Changing a nanobody against a Natronolimnobius DUF7344 protein

The target is a DUF7344 domain-containing protein from Natronolimnobius.

Target sequence: MNRTDTVHILASADRQIVLDELLVRNEELAVETLSEIVAARRHKLSPESVTETMVKQAQIRLVHEHLPTLADAGIINVSWSTQTITLCDGENTTRLLETAAELDNWPPADLQEPSRRKH

Starting nanobody, numbered sequentially along the chain: QVQLQESGGGVVGPGGSLRLACAFSGRISDNLLVAWFRQTPGEERDFVAAITGDGEVTSYGDFVEGRFTITRDNAKNTVNLQMNFLKPEDTADYYCAAIDERKLGPDYDYWGQGTQVTVSS

Folding the sequences together gives this model.
Amino acid sequence: MNRTDTVHILASADRQIVLDELLVRNEELAVETLSEIVAARRHKLSPESVTETMVKQAQIRLVHEHLPTLADAGIINVSWSTQTITLCDGENTTRLLETAAELDNWPPADLQEPSRRKH
Amino acid sequence: QVQLQESGGGVVGPGGSLRLACAFSGRISDNLLVAWFRQTPGEERDFVAAITGDGEVTSYGDFVEGRFTITRDNAKNTVNLQMNFLKPEDTADYYCAAIDERKLGPDYDYWGQGTQVTVSS
């Protein structure tokens, strides 16, 4: 996976949230749980304040765009039979994280806190 | 059994508009998520847009950038995709598909045959 590909993967706020959550939790995640997390972080809301509409919108994008993109790049494994996701421990993930580390605002807490970036 | 038929594809210049329609045979269940996908020869299918059975939730692929609008008319058994500001990279076969919206997975149960959109100068 080349640098242009890693930059494209990181160009989505939703995909950045997915990567951050998988790294921080270091565990298998359910698609439904991840949808709630993405909705909450994109809207800067507590999980209890996120509406069903927000979660469904995030879920549609995850299932049909973001999870396939990450899986095709070898960054995650998705089991549709159990509806669960894990981070791949491989060269492509390492390269992606190295590229992400060059960003001033990685990990993406900026999506929840506008001033999180350096001043 | 639900059958889907796309229409409205064609040839248009850059910056032009097209309106795609997905017609359903029989009544659309309000439990069906309807989506548009596109595919260029030799590439994977791209997610374009989706709309829930009640029409209240819409979602779009990142590349859409506000240029497309999906709408649903359950009384007419149709789902439409208004495509504005078309670019050469929008050239593809466009497919509508449907799935029970309670399912979590990429495998849609119903597919149309596709309609070609060509954007060229």

All the structures and binding outcomes here come from a model, and none has been measured.

The first design makes the changes L33F in the nanobody's CDR1 and L104G and P106R in CDR3. Beforehand, L33 grazes target I60 and H64, L104 rests against target Q59 and Q83 with a backbone hydrogen bond to Q83, and P106 lies against target W80. Predicted binding is reduced, so the start remains the working design. F33 sits more closely against I60 and H64, R106 adds target V63, and the nanobody's framework D62 gains a salt bridge with target R42. G104, however, holds no lasting contact, a loss that may outweigh those gains.

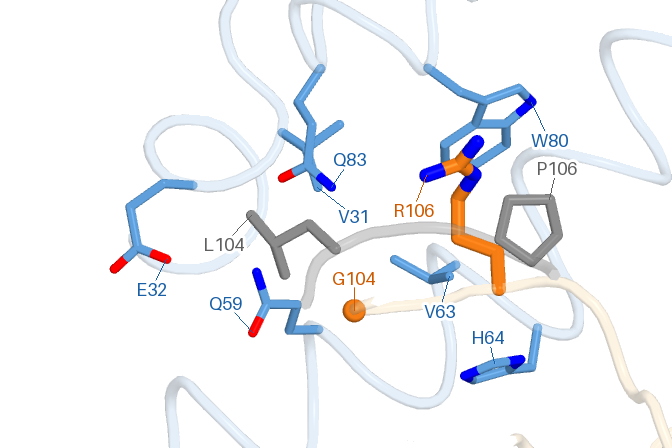
P106R and L104G near target Q59, V63, W80 and Q83, with old side chains gray, new ones orange and target residues blue. The close-ups each come from a single predicted structure, whose polar contacts are dashed; the discussion ignores those that don't recur across predictions.

The next design pairs S59K in CDR2 with E101Q in CDR3. S59 touches target I60, and E101 makes a backbone hydrogen bond to target K56. The pair is predicted to be very harmful. The model cannot place the nanobody reliably, so there are no new contacts to read. Both changes make it more positive near target K56 and R61, which suggests a charge mismatch.

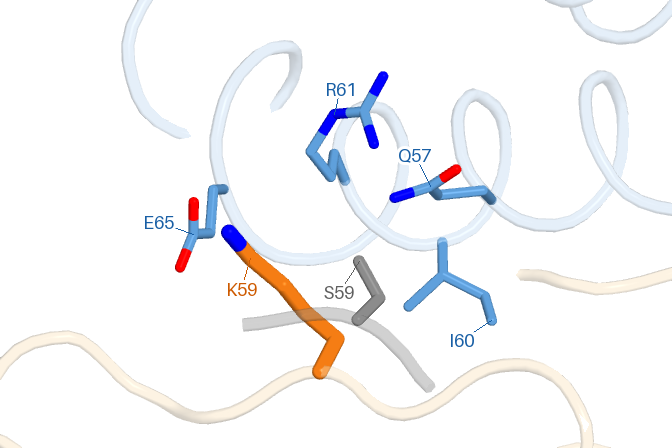
S59K beside target Q57, I60, R61 and E65.

S59N comes with P106V and Y108H in CDR3. S59 and P106 meet target I60 and W80 respectively, while Y108 leans on target H64 and hydrogen-bonds to it. By the model, this design is far less likely to bind. No dependable complex emerges, and with several contact points altered together, the cause stays open.

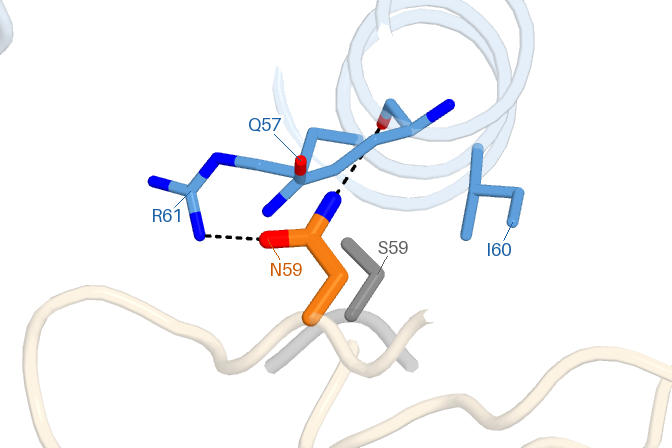
S59N with target Q57, I60 and R61.

Another design combines T52I in CDR2 with L104V. T52 sits against target K56, and L104 against target Q59 and Q83. Predicted binding is greatly reduced, and the nanobody's position becomes uncertain. Valine may be too short to replace leucine, or the loss of threonine's hydroxyl beside a lysine may be costly.

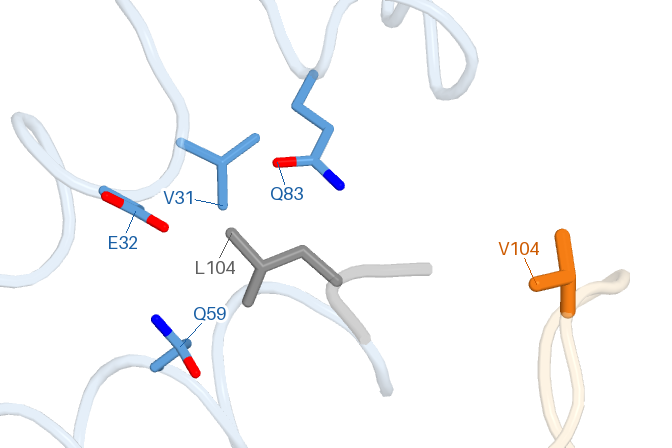
L104V laid onto the earlier design's pose, near target V31, E32, Q59 and Q83.

A50F enlarges a CDR2 residue that only brushes target I60, while L104N replaces the leucine beside target Q59 and Q83. The result is expected to be a much weaker binder. The model finds no convincing arrangement. A phenyl ring might crowd the target helix, and asparagine offers less nonpolar surface than leucine.

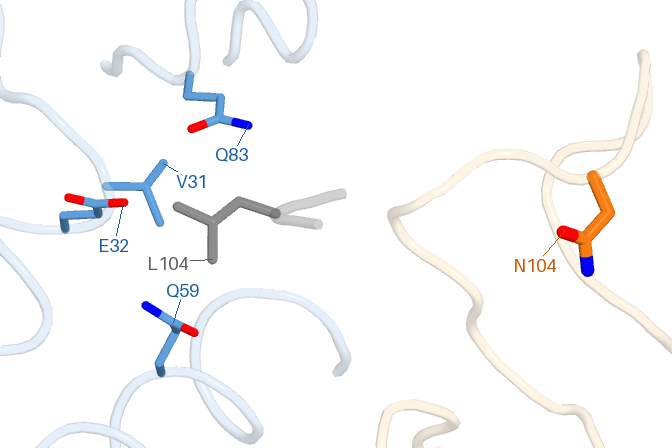
L104N overlaid on the earlier pose, with target V31, E32, Q59 and Q83.

The changes V57L in CDR2 and L104F and G105L in CDR3 come next. V57 contacts target T53, K56 and Q57, L104 contacts Q59 and Q83, and G105 skims V63, H64 and W80. Together they are predicted to impair binding. L105 gains packing against target I60 and V63, but L57 loses K56, and F104 keeps only Q83, without the hydrogen bond. The added bulk seems to cost more than it contributes.

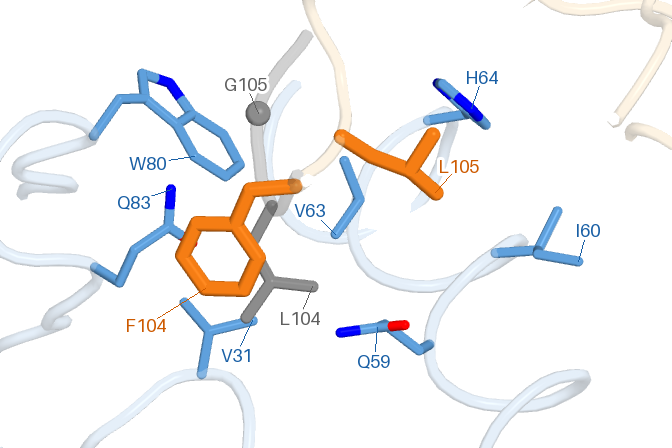
L104F and G105L among target Q59, I60, V63 and Q83.

A design confined to CDR3 carries L104Y, P106Y and Y108S. On the target, L104 meets Q59 and Q83, P106 meets W80, and Y108 meets H64. Predicted binding is sharply reduced, with no trustworthy placement. Adding two large rings while removing proline's backbone constraint may reshape the loop.

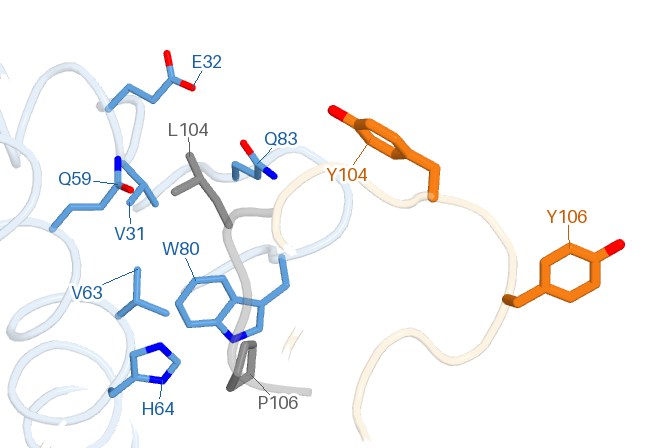
L104Y and P106Y laid onto the earlier pose, near target Q59, V63, W80 and Q83.

Still working from the starting sequence, S59D replaces the serine against target I60, and L104I the leucine against target Q59 and Q83. Predicted binding is improved, and this becomes the working design. D59 forms a salt bridge with target R61 and a hydrogen bond to Q57 while still touching I60. I104 gives up the leucine's contacts for target V63. The new charge pair is a plausible source of the gain, and would fit the earlier result with lysine, though isoleucine may also contribute.

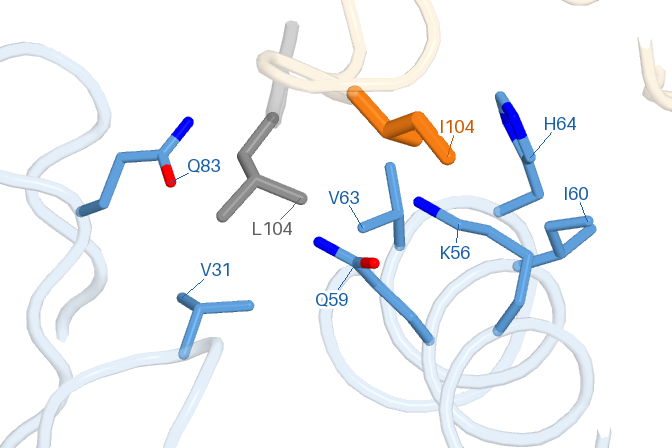
L104I with target V31, Q59, V63 and Q83.

The following design makes G105T, D107Y and Y108M in CDR3. G105 lightly touches target V63, H64 and W80, D107 has no regular partner, and Y108 is hydrogen-bonded to target H64. The set is predicted to be helpful and is carried forward. Y107 now lies against target W80, and the nanobody's I104 shifts from target V63 to V31 and Q83. T105 stays marginal, and M108 only grazes H64. Exchanging a charge for an aromatic ring beside tryptophan may help, and the hydrogen bond from 108 appears dispensable in this setting.

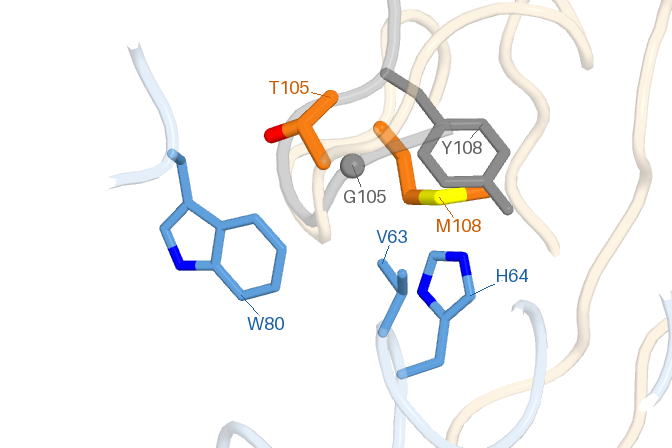
G105T and Y108M near target V63, H64 and W80.

D59Y, E101K and Y107F alter the residues that meet target R61, K56 and W80 respectively. The model makes this design much less likely to bind than the working design. Y59 touches target Q57 and I60 but has no salt bridge, K101 loses the backbone hydrogen bond to K56, and F107 keeps W80. Neighboring CDR2 contacts also loosen. Removing two acids that face basic residues, and making one of them positive, is the likely problem.

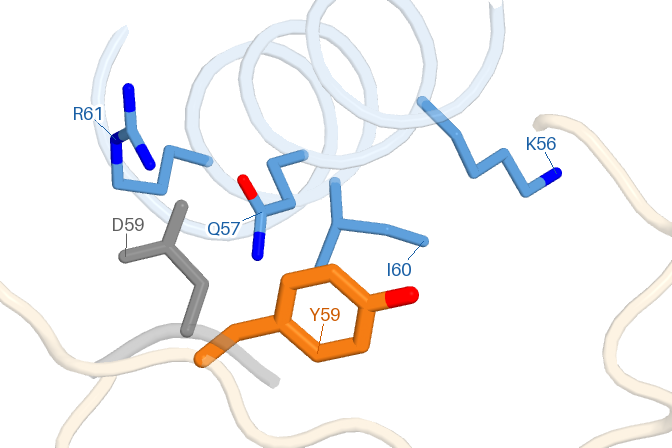
D59Y beside target K56, Q57, I60 and R61.

Next, D59N is paired with I104F. D59 bridges to target R61, and I104 sits among target V31, Q59 and Q83. A weaker binder is expected. N59 touches Q57, I60 and R61 and hydrogen-bonds to the backbone of Q57, but a neutral amide cannot keep the salt bridge. F104 loses V31. Either loss could account for the result.

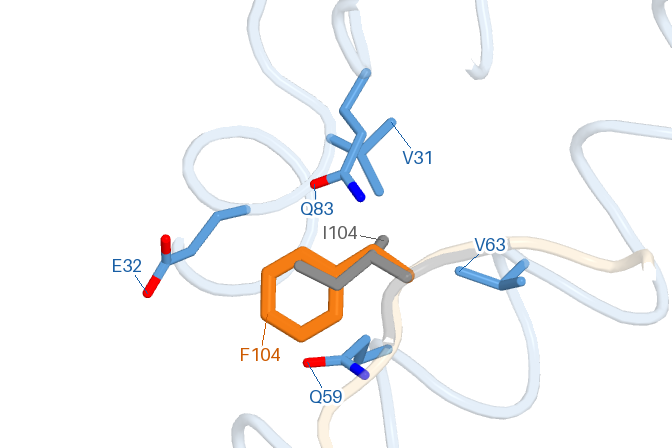
I104F with target V31, Q59, V63 and Q83.

I104S, P106D and Y107F change a CDR3 stretch in which I104 meets target V31, Q59 and Q83, P106 meets V63 and W80, and Y107 meets W80. They are predicted to impair binding severely. The nanobody docks differently, with S104 disengaged, D106 hydrogen-bonded to target Q59 and Q83, and F107 against V63, H64 and W80. The new polar contacts seem a poor substitute for the nonpolar packing of isoleucine and proline.

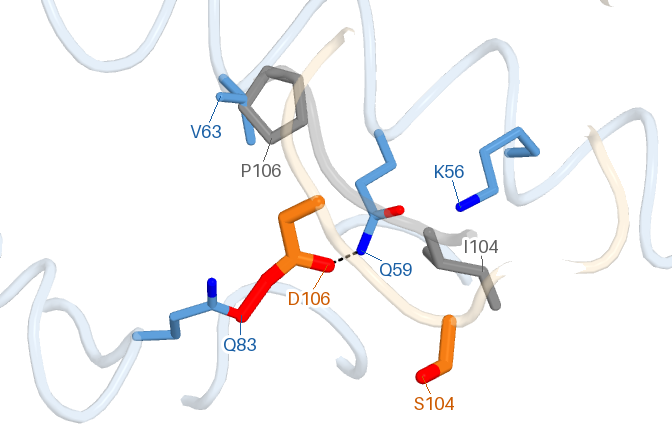
P106D and I104S near target K56, Q59, V63 and Q83, with the old nanobody laid onto the new pose.

D59E and E101D alter side-chain length while preserving charge. D59 touches target Q57 and pairs with R61, and E101 holds target K56 through a backbone hydrogen bond. This is expected to be a stronger binder, and it becomes the working design. The longer E59 keeps the salt bridge and also reaches target I60, while the shorter D101 adds a salt bridge with K56. The nanobody's T58 loses its backbone hydrogen bond to Q57, but a better fit of one or both acids may more than compensate.

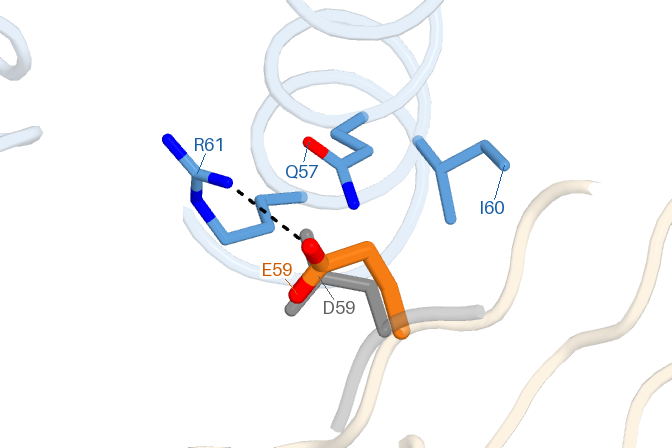
D59E against target Q57, I60 and R61.

A further design carries T52N, E59K and I104L. T52 rests on target K56, E59 pairs with R61, and I104 contacts V31, Q59 and Q83. The combination is predicted to be very harmful, and the model settles on no reliable complex. Lysine facing target R61 is a natural suspect, since the two should repel, but neither design with K59 tests it alone.

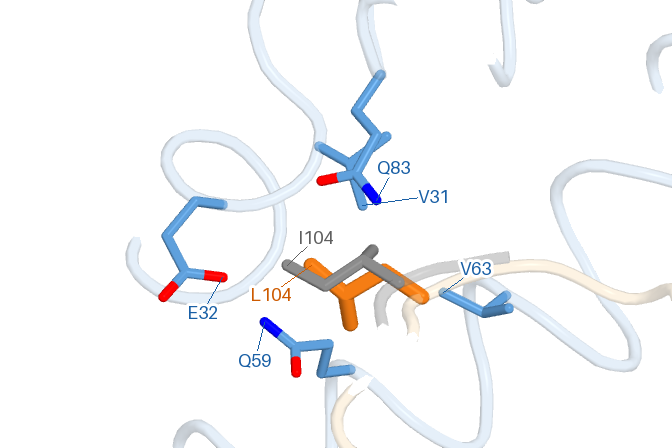
I104L near target V31, Q59, V63 and Q83.

V57E and P106L replace a valine lying against target K56 and Q57 and a proline lying against target V63 and W80. Predicted binding is greatly reduced. The nanobody takes a different orientation, in which E57 touches only target T53 and L106 meets V31, Q59, V63 and Q83 but leaves W80. An acid placed near a lysine need not form a salt bridge, and losing proline may let the loop rearrange.

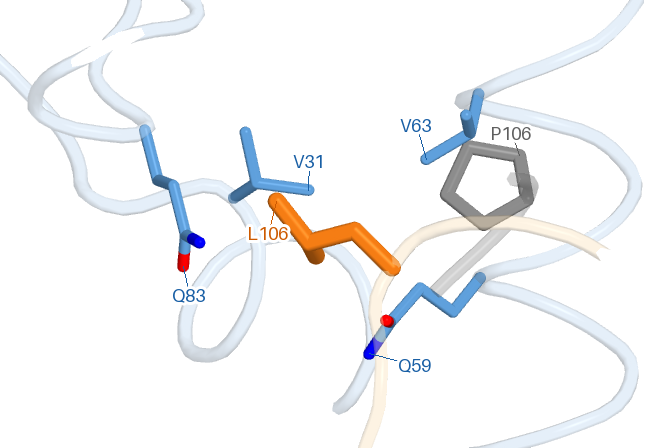
P106L with target V31, Q59, V63 and Q83, the old nanobody overlaid on the new pose.

D101G removes the side chain that bridges to target K56, and Y107N removes the ring against target W80. Predicted binding is essentially unchanged, and the working design keeps D101 and Y107. G101 retains the backbone hydrogen bond to K56, while N107 has no consistent partner. The contacts do not explain why these losses cost so little, which cautions against crediting the earlier gains to either side chain.

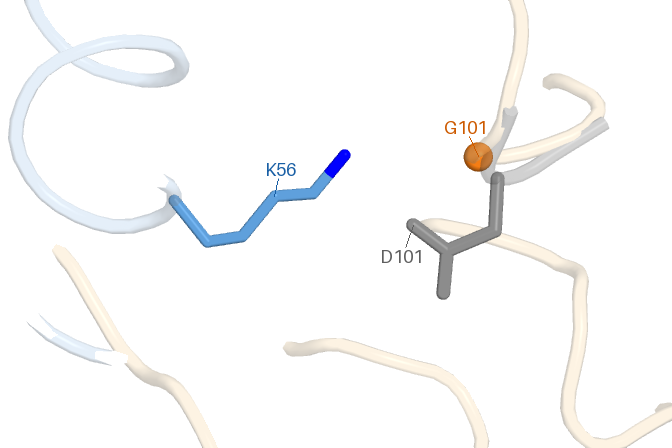
D101G beside target K56.

I104W and Y107L replace the isoleucine among target V31, Q59 and Q83 and the tyrosine on target W80. This design is less likely to bind, by the model. W104 trades V31 for target E32 and gains a backbone hydrogen bond to Q83, L107 disengages, and the nanobody's D101 loses its salt bridge. As with phenylalanine, a large ring at 104 may fit less well than isoleucine.

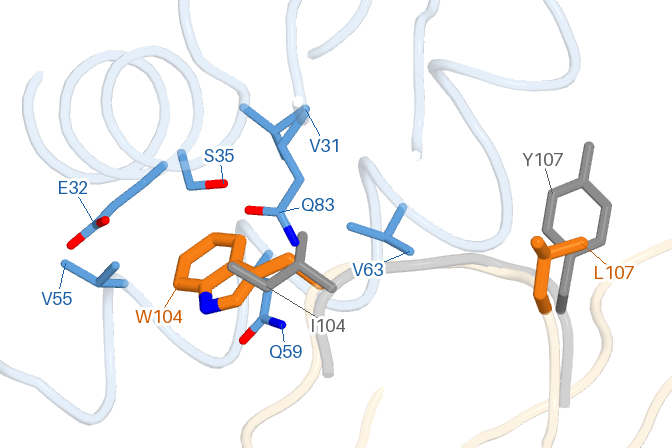
I104W and Y107L with target V31, E32, Q59, V63 and Q83.

The best design overall carries S59E, E101D, L104I, G105T, D107Y and Y108M relative to the start. Its predicted binding is greatly improved, and the model is confident in its interface.

Final sequence: QVQLQESGGGVVGPGGSLRLACAFSGRISDNLLVAWFRQTPGEERDFVAAITGDGEVTEYGDFVEGRFTITRDNAKNTVNLQMNFLKPEDTADYYCAAIDDRKITPYMDYWGQGTQVTVSS

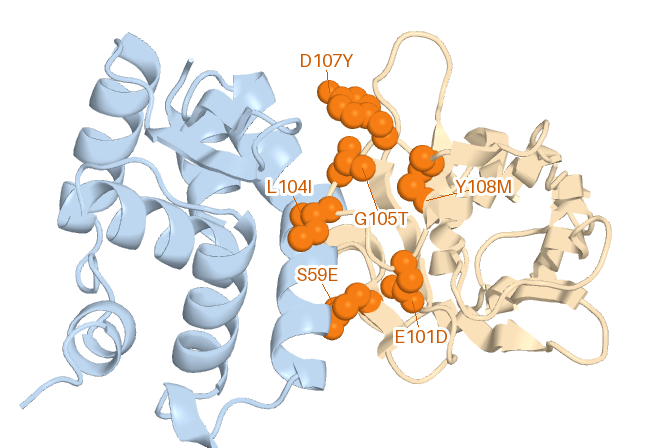
The whole final complex, with the target pale blue, the nanobody pale orange and the side chains that differ from the start as orange spheres.

The predictions favor a nanobody that matches the positive charges on the target helix bearing K56 and R61 and covers the nearby V31, V63 and W80 with nonpolar side chains. Since no change is tested alone, each preference is an inference. The clearest is an acid at nanobody position 59 to pair with target R61, with glutamate also reaching I60. Position 101 appears to need its backbone hydrogen bond to target K56 more than a salt bridge, as aspartate and glycine both serve. In CDR3, the predictions also favor isoleucine at 104 against target V31, Q59 and Q83, and proline at 106 against target V63 and W80. Tyrosine at 107 suits W80 but seems optional.

Around these positions, the favored design keeps T52 and V57 against target K56, framework F47 against target H64 and E65, and framework D62 in a salt bridge with target R15. The predictions argue against lysine at nanobody positions 59 or 101, a neutral residue in place of the acid at 59, small, polar or aromatic residues at 104, and replacing the proline at 106.